Target: a CarD family transcriptional regulator from Myxococcota, possibly a single domain of it.

Target sequence: MLRVLGKDMTLMVPMSNADSVGLRNLITNEQVEEVYEVLRKRGEKISTATWNRRHREYMDKIRTGSLAKIATVLRDLYLLRGDKDLSYGERNMLETARALLIQELALVKEKTEDEVEKEIEAMFT

Starting minibinder sequence: DRERLVLQLEFSEGTVFNLAVPADLSEEELEEAVLKFVKRLYGGEFDSEEEIEEFANKNVRVRIIN

The two are predicted to dock like this:
């Protein structure tokens, strides 16, 4: 048993999957395509709420751990970036959503994070 | 090029994230990577680093996925 963060956090070494109830595996290739379809979708209404409300809504989606919902956040911010310079808060949120997507997509697709990042950026140029 | 391993982070409410890290990280570096990830998601909810660390210690379990 490894301690993490210098506290009582437990790092579990790989063991029987019988104890994996409630744990999410990596997404499937079909779910990868769903994420890319979300990223390609255009024409959806983007919220005009204040940053404080949009920040809460985006963080709620990210905290679900759903890559499809995280992809909606990333798409919204990439499209907004095409219309104006993003604020610090918007840029930080974009980077958060992007990092989460790229990390898991790279694992599933067996590509580097740079390759996945380039694929996604190309969708919004 | 460094080999990677995957940390699966389970939050107490049941949400799970996967975090890829270099496989050769020390225990301290693994802790830092996990804390950095938690700060990215929850850093705005707390007034200090100490509160964020306490939150992570109480609410996050970490597993290595092979």
């Amino acid at each position: 048993m490894l301690r993490v963060l210098g506290k009582d956090m437990t790092l579990m070494v790989p063991m029987s999957n019988a104890d994996s109830v409630g744990l999410r595996n990596l997404i499937t290739n079909e779910q990868v395509e769903e994420v890319y379809e979300v990223l390609r979708k255009r024409g959806e209404k983007i919220s005009t709420a204040t940053w404080n409300r949009r920040h809460r809504e985006y963080m709620d989606k990210i905290r679900t751990g759903s890559l499809a919902k995280i992809a909606t956040v990333l798409r919204d911010l990439y499209l907004l970036r095409g219309d104006k310079d993003l604020s610090y808060g918007e840029r930080n949120m974009l980077e958060t959503a992007r990092a989460l997507l790229i990390q898991e997509l790279a694992l599933v697709k067996e590509k580097t994070e740079d390759e996945v990042e380039k694929e996604i950026e190309a969708m919004f140029t | 090029d460094r080999e990677r391993l995957v940390l699966q982070l389970e939050f107490s409410e049941g949400t799970v994230f996967n975090l890829a890290v270099p496989a050769d990280l020390s225990e301290e570096e693994l802790e830092e990577a996990v804390l950095k990830f938690v700060k990215r998601l929850y850093g705005g909810e707390f007034d200090s680093e100490e509160e964020i660390e306490e939150f992570a210690n109480k609410n996050v379990r970490v597993r290595i996925i092979n």

All structures here were computed, and each reported change in binding reflects how a predictive model judged the interface, with nothing measured experimentally.

## Mutant 1: positions 30 and 37

With L30->F and F37->Y, both in the binder's first helix, the mutant ranked worse than the starting parent sequence. Binder L30 had made no consistent contact, while F37 had rested against target L100. A hydroxyl may suit that hydrophobic spot poorly, but the mutant could not be placed reliably, leaving the cause open.

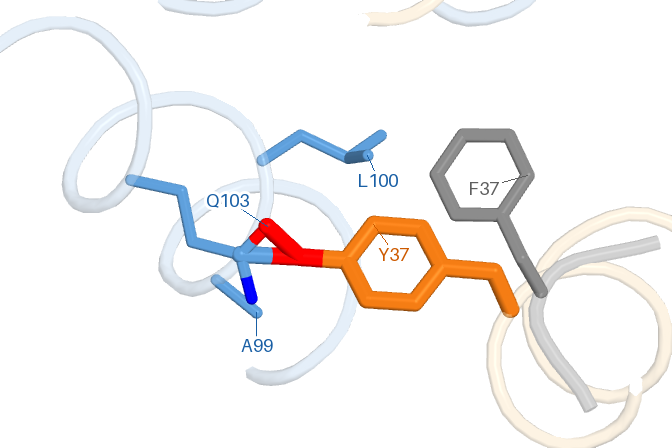
F37->Y near target A99, L100 and Q103, with the old side chain in gray, the new one in orange and target residues in blue. The close-ups each come from a single predicted structure, whose polar contacts are dashed; a bond that most other predictions lack is treated as absent in the text.

## Mutant 2: positions 15 and 57

The pair T15->G and N57->R ranked far better and became the parent sequence. In the second helix, binder N57 had only grazed target V4, L5 and M9, whereas the longer, positive arginine formed a salt bridge with target D8. Position 15, in the second strand, remained at the fringe of target residues 63 to 65.

The charge pair offered a plausible explanation, though the glycine may also have contributed. The gain came despite binder E31 and E53 approaching the like-charged D8, and despite the loss of binder R4's salt bridge to target E113 and binder Q8's hydrogen bond to the target R24 backbone.

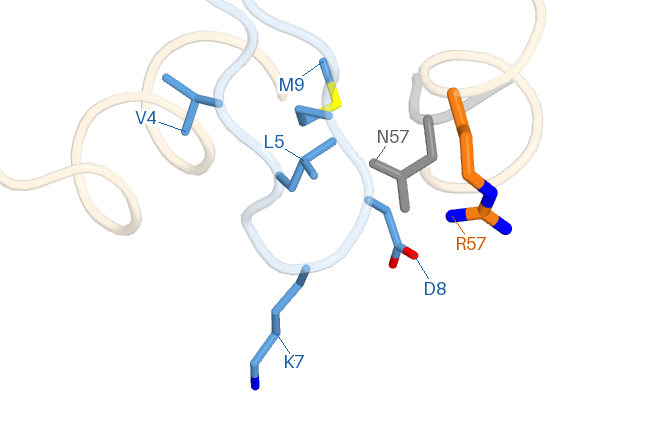
N57->R beside target V4, L5, K7, D8 and M9.

## Mutant 3: positions 27 and 45

Combining E27->H and E45->F in the first helix was computed to be strongly unfavorable. Position 27 merely traded a glancing contact with target V4 for one with K7. Binder F45 still lay against target R63 but could not keep the glutamate's salt bridge, which was probably the larger cost.

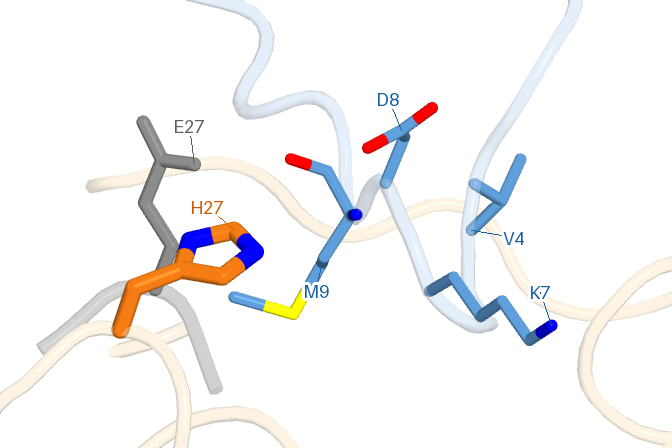
E27->H near target V4, K7, D8 and M9.

## Mutant 4: positions 7 and 42

For L7->V with Y42->K, the predicted effect was sharply negative. Binder L7, in the first strand, had no regular target partner, while Y42, in the first helix, had leaned on target R63. Lysine would replace an aromatic surface with a positive charge beside that arginine. No dependable pose emerged to check this, and a smaller residue at 7 might also have loosened the fold.

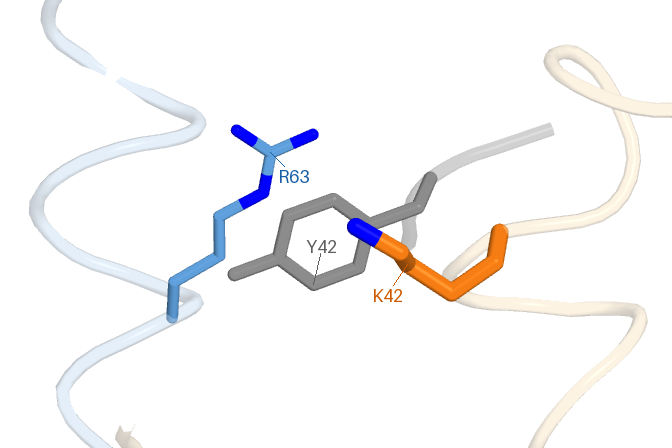
Y42->K next to target R63.

## Mutant 5: positions 27 and 65

The mutant carrying E27->Y and I65->V ranked worse. The tyrosine only brushed target L5, much as the glutamate had brushed V4. Near the binder's C-terminus, the shorter valine lost the packing that I65 had against target R24. The binder shifted, bringing its Q8 and V16 to R24 and taking its V34 off target M9, so the decline was hard to assign to one contact.

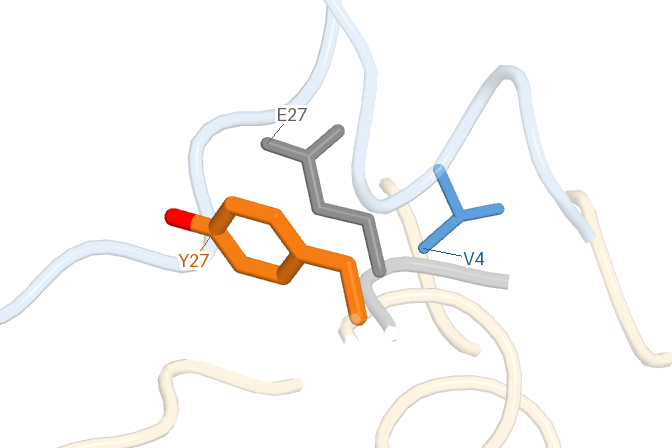
E27->Y near target V4.

## Mutant 6: positions 4 and 66

R4->I and N66->L together ranked far below the parent sequence. Position 4, in the first strand, made no lasting contact with either side chain. The binder's terminal N66 had formed a backbone hydrogen bond to target R24, which disappeared with leucine, as did the backbone pairing of binder I64 with target M12. This suggested that the binder's C-terminal end had become less well seated.

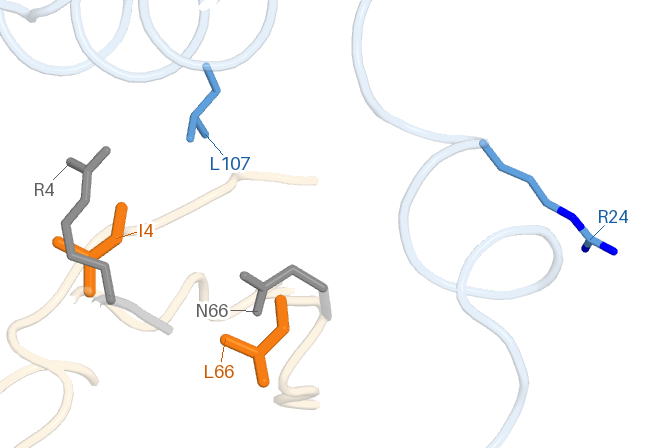
N66->L and R4->I, with target R24 and L107.

## Mutant 7: positions 27 and 57

The predicted effect of E27->R plus R57->Y was negative. Binder R27 found no stable partner. Y57 gave up the salt bridge to target D8 and lay against target R3 in a shifted pose. Binder E31 and E53 no longer crowded D8, yet the mutant still fell behind, consistent with a useful role for arginine at 57.

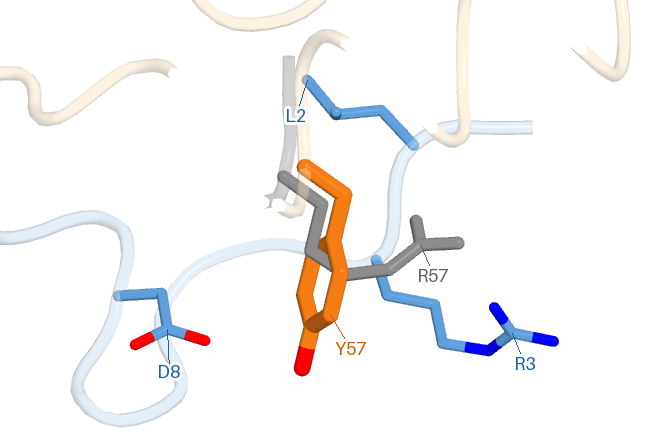
R57->Y among target L2, R3 and D8.

## Mutant 8: positions 19 and 30

L19->Q with L30->F left the ranking essentially unchanged, and the parent sequence was kept. Position 19, in the second strand, skimmed target Q103 before and after, while position 30 stayed out of steady contact. As the pose moved, binder N18 gained a backbone hydrogen bond to target E104, and binder E31 and V34 left target M9. The tolerance of F30 here cast some suspicion on F37->Y in mutant 1, although the background differed.

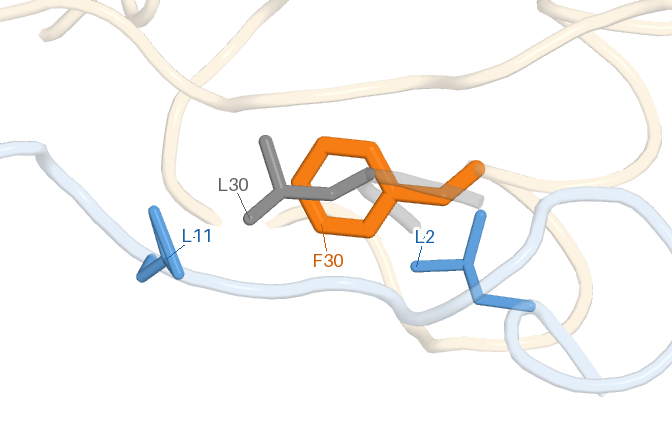
L30->F with target L2 and L11.

## Mutant 9: positions 31 and 66

E31->D and N66->Y were computed to be roughly neutral and were not retained. In the first helix, binder E31 had touched target M9 and sat near the like-charged D8; the shorter aspartate met target L2 as the binder repositioned. Binder Y66 lost the hydrogen bond to target R24 and only grazed M12. That bond therefore seemed dispensable, and its loss an incomplete explanation for mutant 6.

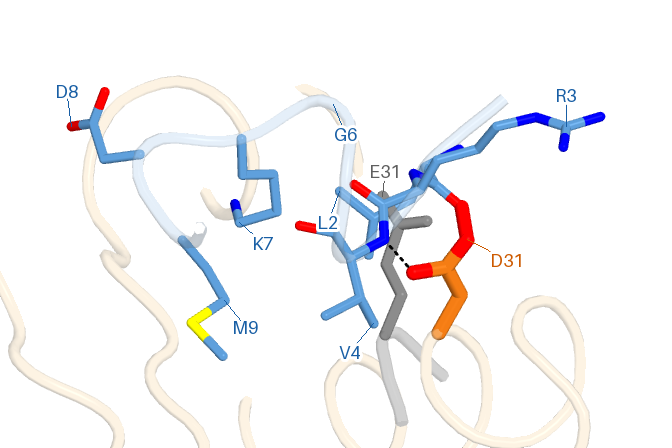
E31->D beside the target's N-terminal stretch, including L2, D8 and M9.

## Mutant 10: positions 18 and 20

Two changes in the second strand, N18->H and A20->P, ranked better and were carried into the parent sequence. Binder N18 had contacted target L26 and hydrogen-bonded to E104. Histidine kept both interactions, added a backbone hydrogen bond to E104 and reached target L107. Binder P20 packed against target Q103, which alanine had hardly reached, and the salt bridge from binder R4 to target E113 returned.

A ring that can both pack and hydrogen-bond seemed well matched to this mix of leucines and glutamate, though the two changes were never separated.

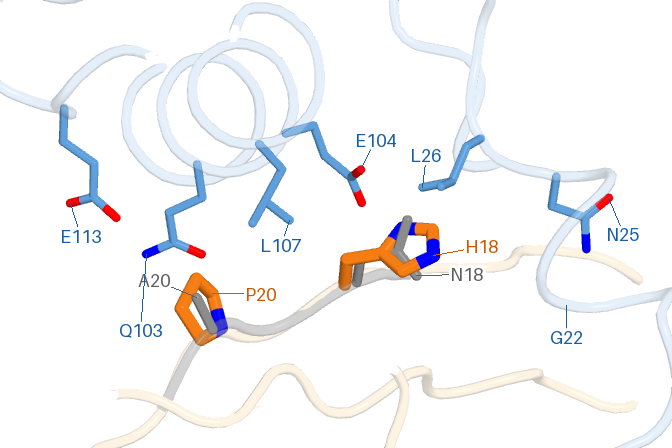
N18->H and A20->P facing target L26, Q103, E104 and L107.

## Mutant 11: positions 14 and 62

G14->L combined with V62->D ranked much worse, and the model found no convincing pose. Binder G14, in the second strand, had lacked a steady contact, while V62, in the third, had lightly touched target L2, L11 and M12. A charge beside these hydrophobic residues could have been costly, as could a bulky replacement for glycine.

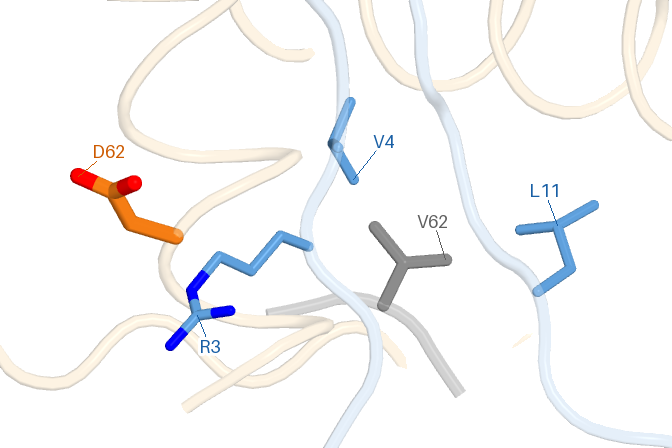
V62->D laid onto the parent sequence's pose, near target R3, V4 and L11.

## Mutant 12: positions 31 and 56

With E31->D and A56->V, the ranking hardly moved, so the parent sequence stood. Binder E31 had packed against target L5 and M9; aspartate instead met L2 and R3 and hydrogen-bonded to the V4 backbone. Position 56, in the second helix, moved from target L5 to L2, and binder H18 lost target L107. The target's N-terminal loop appeared to accept several arrangements about equally.

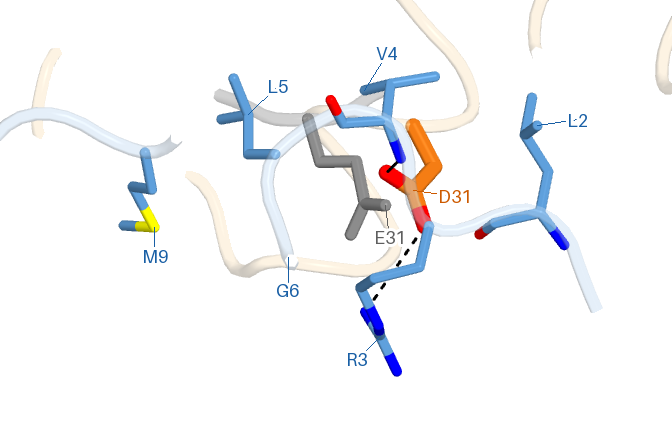
E31->D among target L2, R3, V4, L5 and M9.

## Mutant 13: positions 14 and 45

Pairing G14->L with E45->Y was computed to be highly unfavorable. No trustworthy pose was obtained. Tyrosine could not supply binder E45's salt bridge to target R63, echoing mutant 3, but the leucine was shared with mutant 11, so either change could have been responsible.

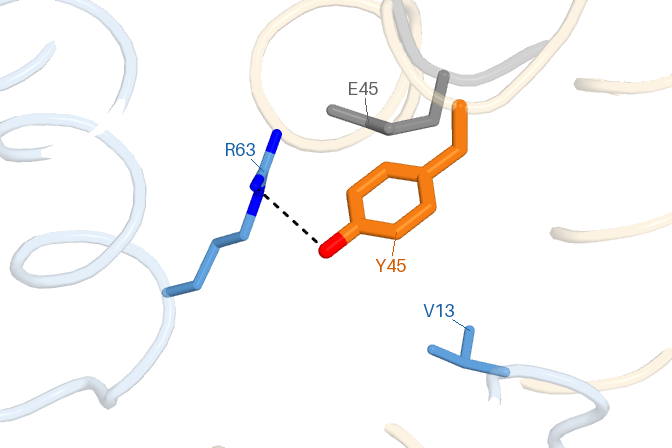
E45->Y with target V13 and R63.

## Mutant 14: positions 10 and 14

E10->Q, in the first strand, together with G14->L had a strongly negative predicted effect. Neither position held a target contact before or after. Even so, binder H18 lost target L107 and its backbone bond to E104, and binder R63 left target M12. All three mutants containing L14 had fallen far, suggesting that glycine permitted a backbone shape or tight fit that leucine disturbed.

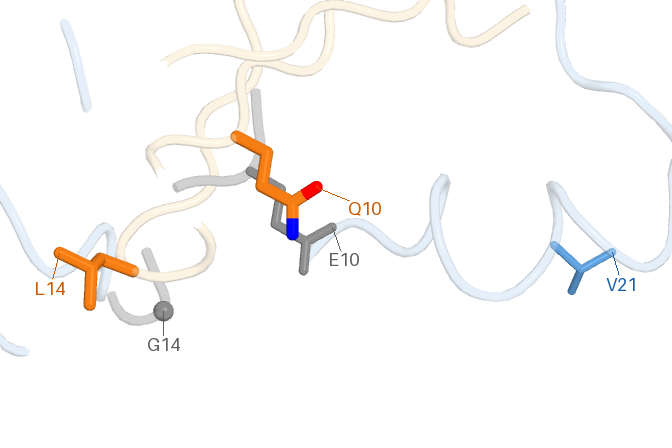
G14->L and E10->Q, with target V21.

## Mutant 15: positions 27 and 63

The combination of E27->Y and R63->V ranked worse. In a shifted pose, binder Y27 packed against target M1, L2 and R3 and made backbone-directed hydrogen bonds to M1 and R3, where glutamate had no steady partner. In the third strand, valine lost binder R63's contact with target M12. Extra contacts at a probably flexible terminus apparently did not compensate.

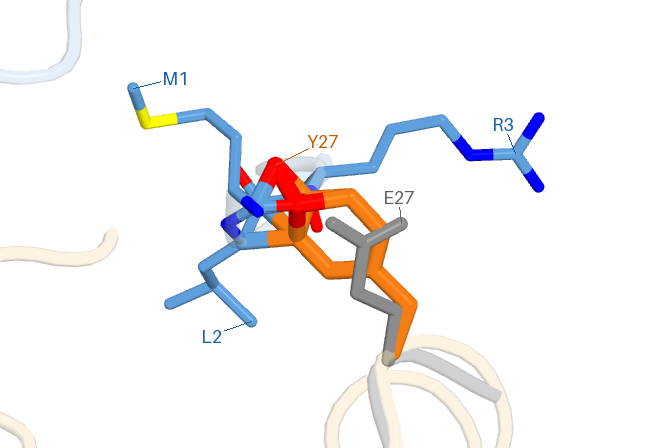
E27->Y by target M1, L2 and R3, with the old binder laid onto the new pose.

## Mutant 16: positions 17 and 27

F17->M and E27->L ranked far lower, with no reliable placement of the binder. Binder E27 had been out of contact, whereas F17, in the second strand, had nestled against target R63, G65 and L100. Flexible methionine may have filled this site less well than a flat ring, although every mutant altering E27 had also declined.

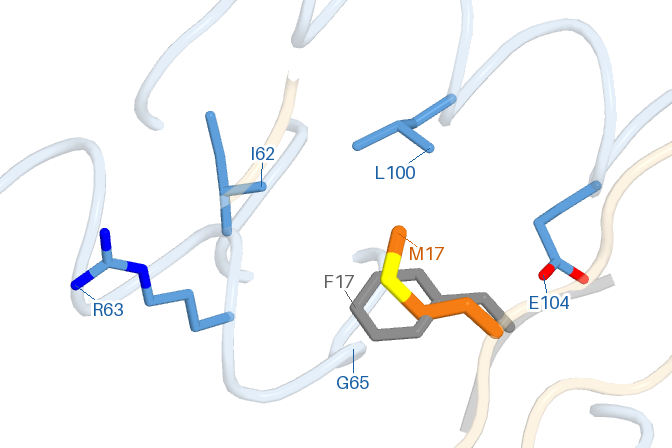
F17->M laid onto the parent sequence's pose, among target I62, R63, G65, L100 and E104.

## Mutant 17: positions 6 and 64

Introducing V6->G and I64->G was computed to be very unfavorable. Binder V6, in the first strand, had packed against target L107, and I64, in the third, against L11 and P14. The glycines kept only faint contacts, and the displaced binder also lost H18's contact with target L107 and R63's with target M12. Both reduced packing and floppier strands could have contributed.

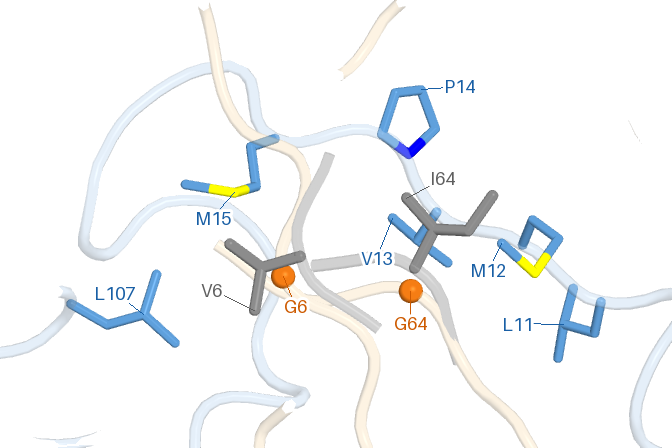
I64->G and V6->G, with target L11, M12, P14, M15 and L107.

## Mutant 18: positions 13 and 64

For E13->N with I64->R, the predicted effect was positive, and both changes were kept. In the loop between the first two strands, binder E13 had no steady partner, while asparagine hydrogen-bonded to the backbone of target R63. Binder R64 gave up isoleucine's packing on target L11 and P14 and only skirted M12, M15 and S16. The new hydrogen bond was the more visible explanation, and hydrophobic packing at 64 appeared not to be essential.

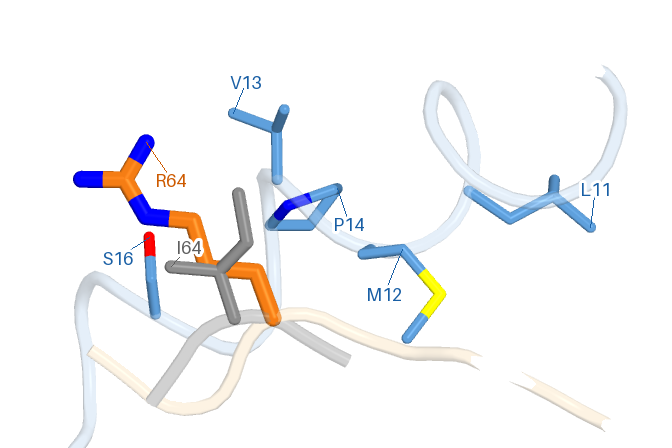
I64->R near target L11, M12, V13, P14 and S16.

## What the predictions favor

Mutant 18 was the best design overall, ranking far above the start with a confidently predicted interface. It carried E13->N, T15->G, N18->H, A20->P, N57->R and I64->R.

Final sequence: DRERLVLQLEFSNGGVFHLPVPADLSEEELEEAVLKFVKRLYGGEFDSEEEIEEFARKNVRVRRIN

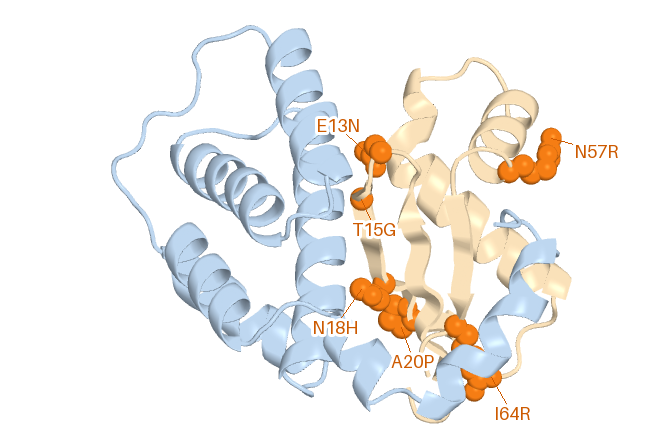
The final complex, with the target in pale blue, the binder in pale orange and side chains that differ from the start as orange spheres.

The predictions favored a binder that surrounded target R63, with an acid at 45, an aromatic residue at 42 and backbone-involving hydrogen bonds from N13 and L41. They favored phenylalanines at binder 17 and 37 against target L100, with R40 engaging target T96. Along the same target helix, the best design placed a polar ring at 18 against E104 and L107 and valine at 6 against L107, with R4 pairing with target E113 beyond them.

Contacts near the target's N-terminus were more changeable. Arginine at binder 57 arrived with the largest gain, but its salt bridge to target D8 was not among the final design's main contacts, which included binder E31 on target L5, V60 pairing with the target V4 backbone and R63 on target M12.

With the caveat that all changes were tested in pairs, the predictions argued against leucine at binder 14, aromatics in place of E45, lysine at 42, methionine at 17, aspartate at 62, glycines at 6 and 64 together, and replacing E27 for the sake of more contact with the target's tail.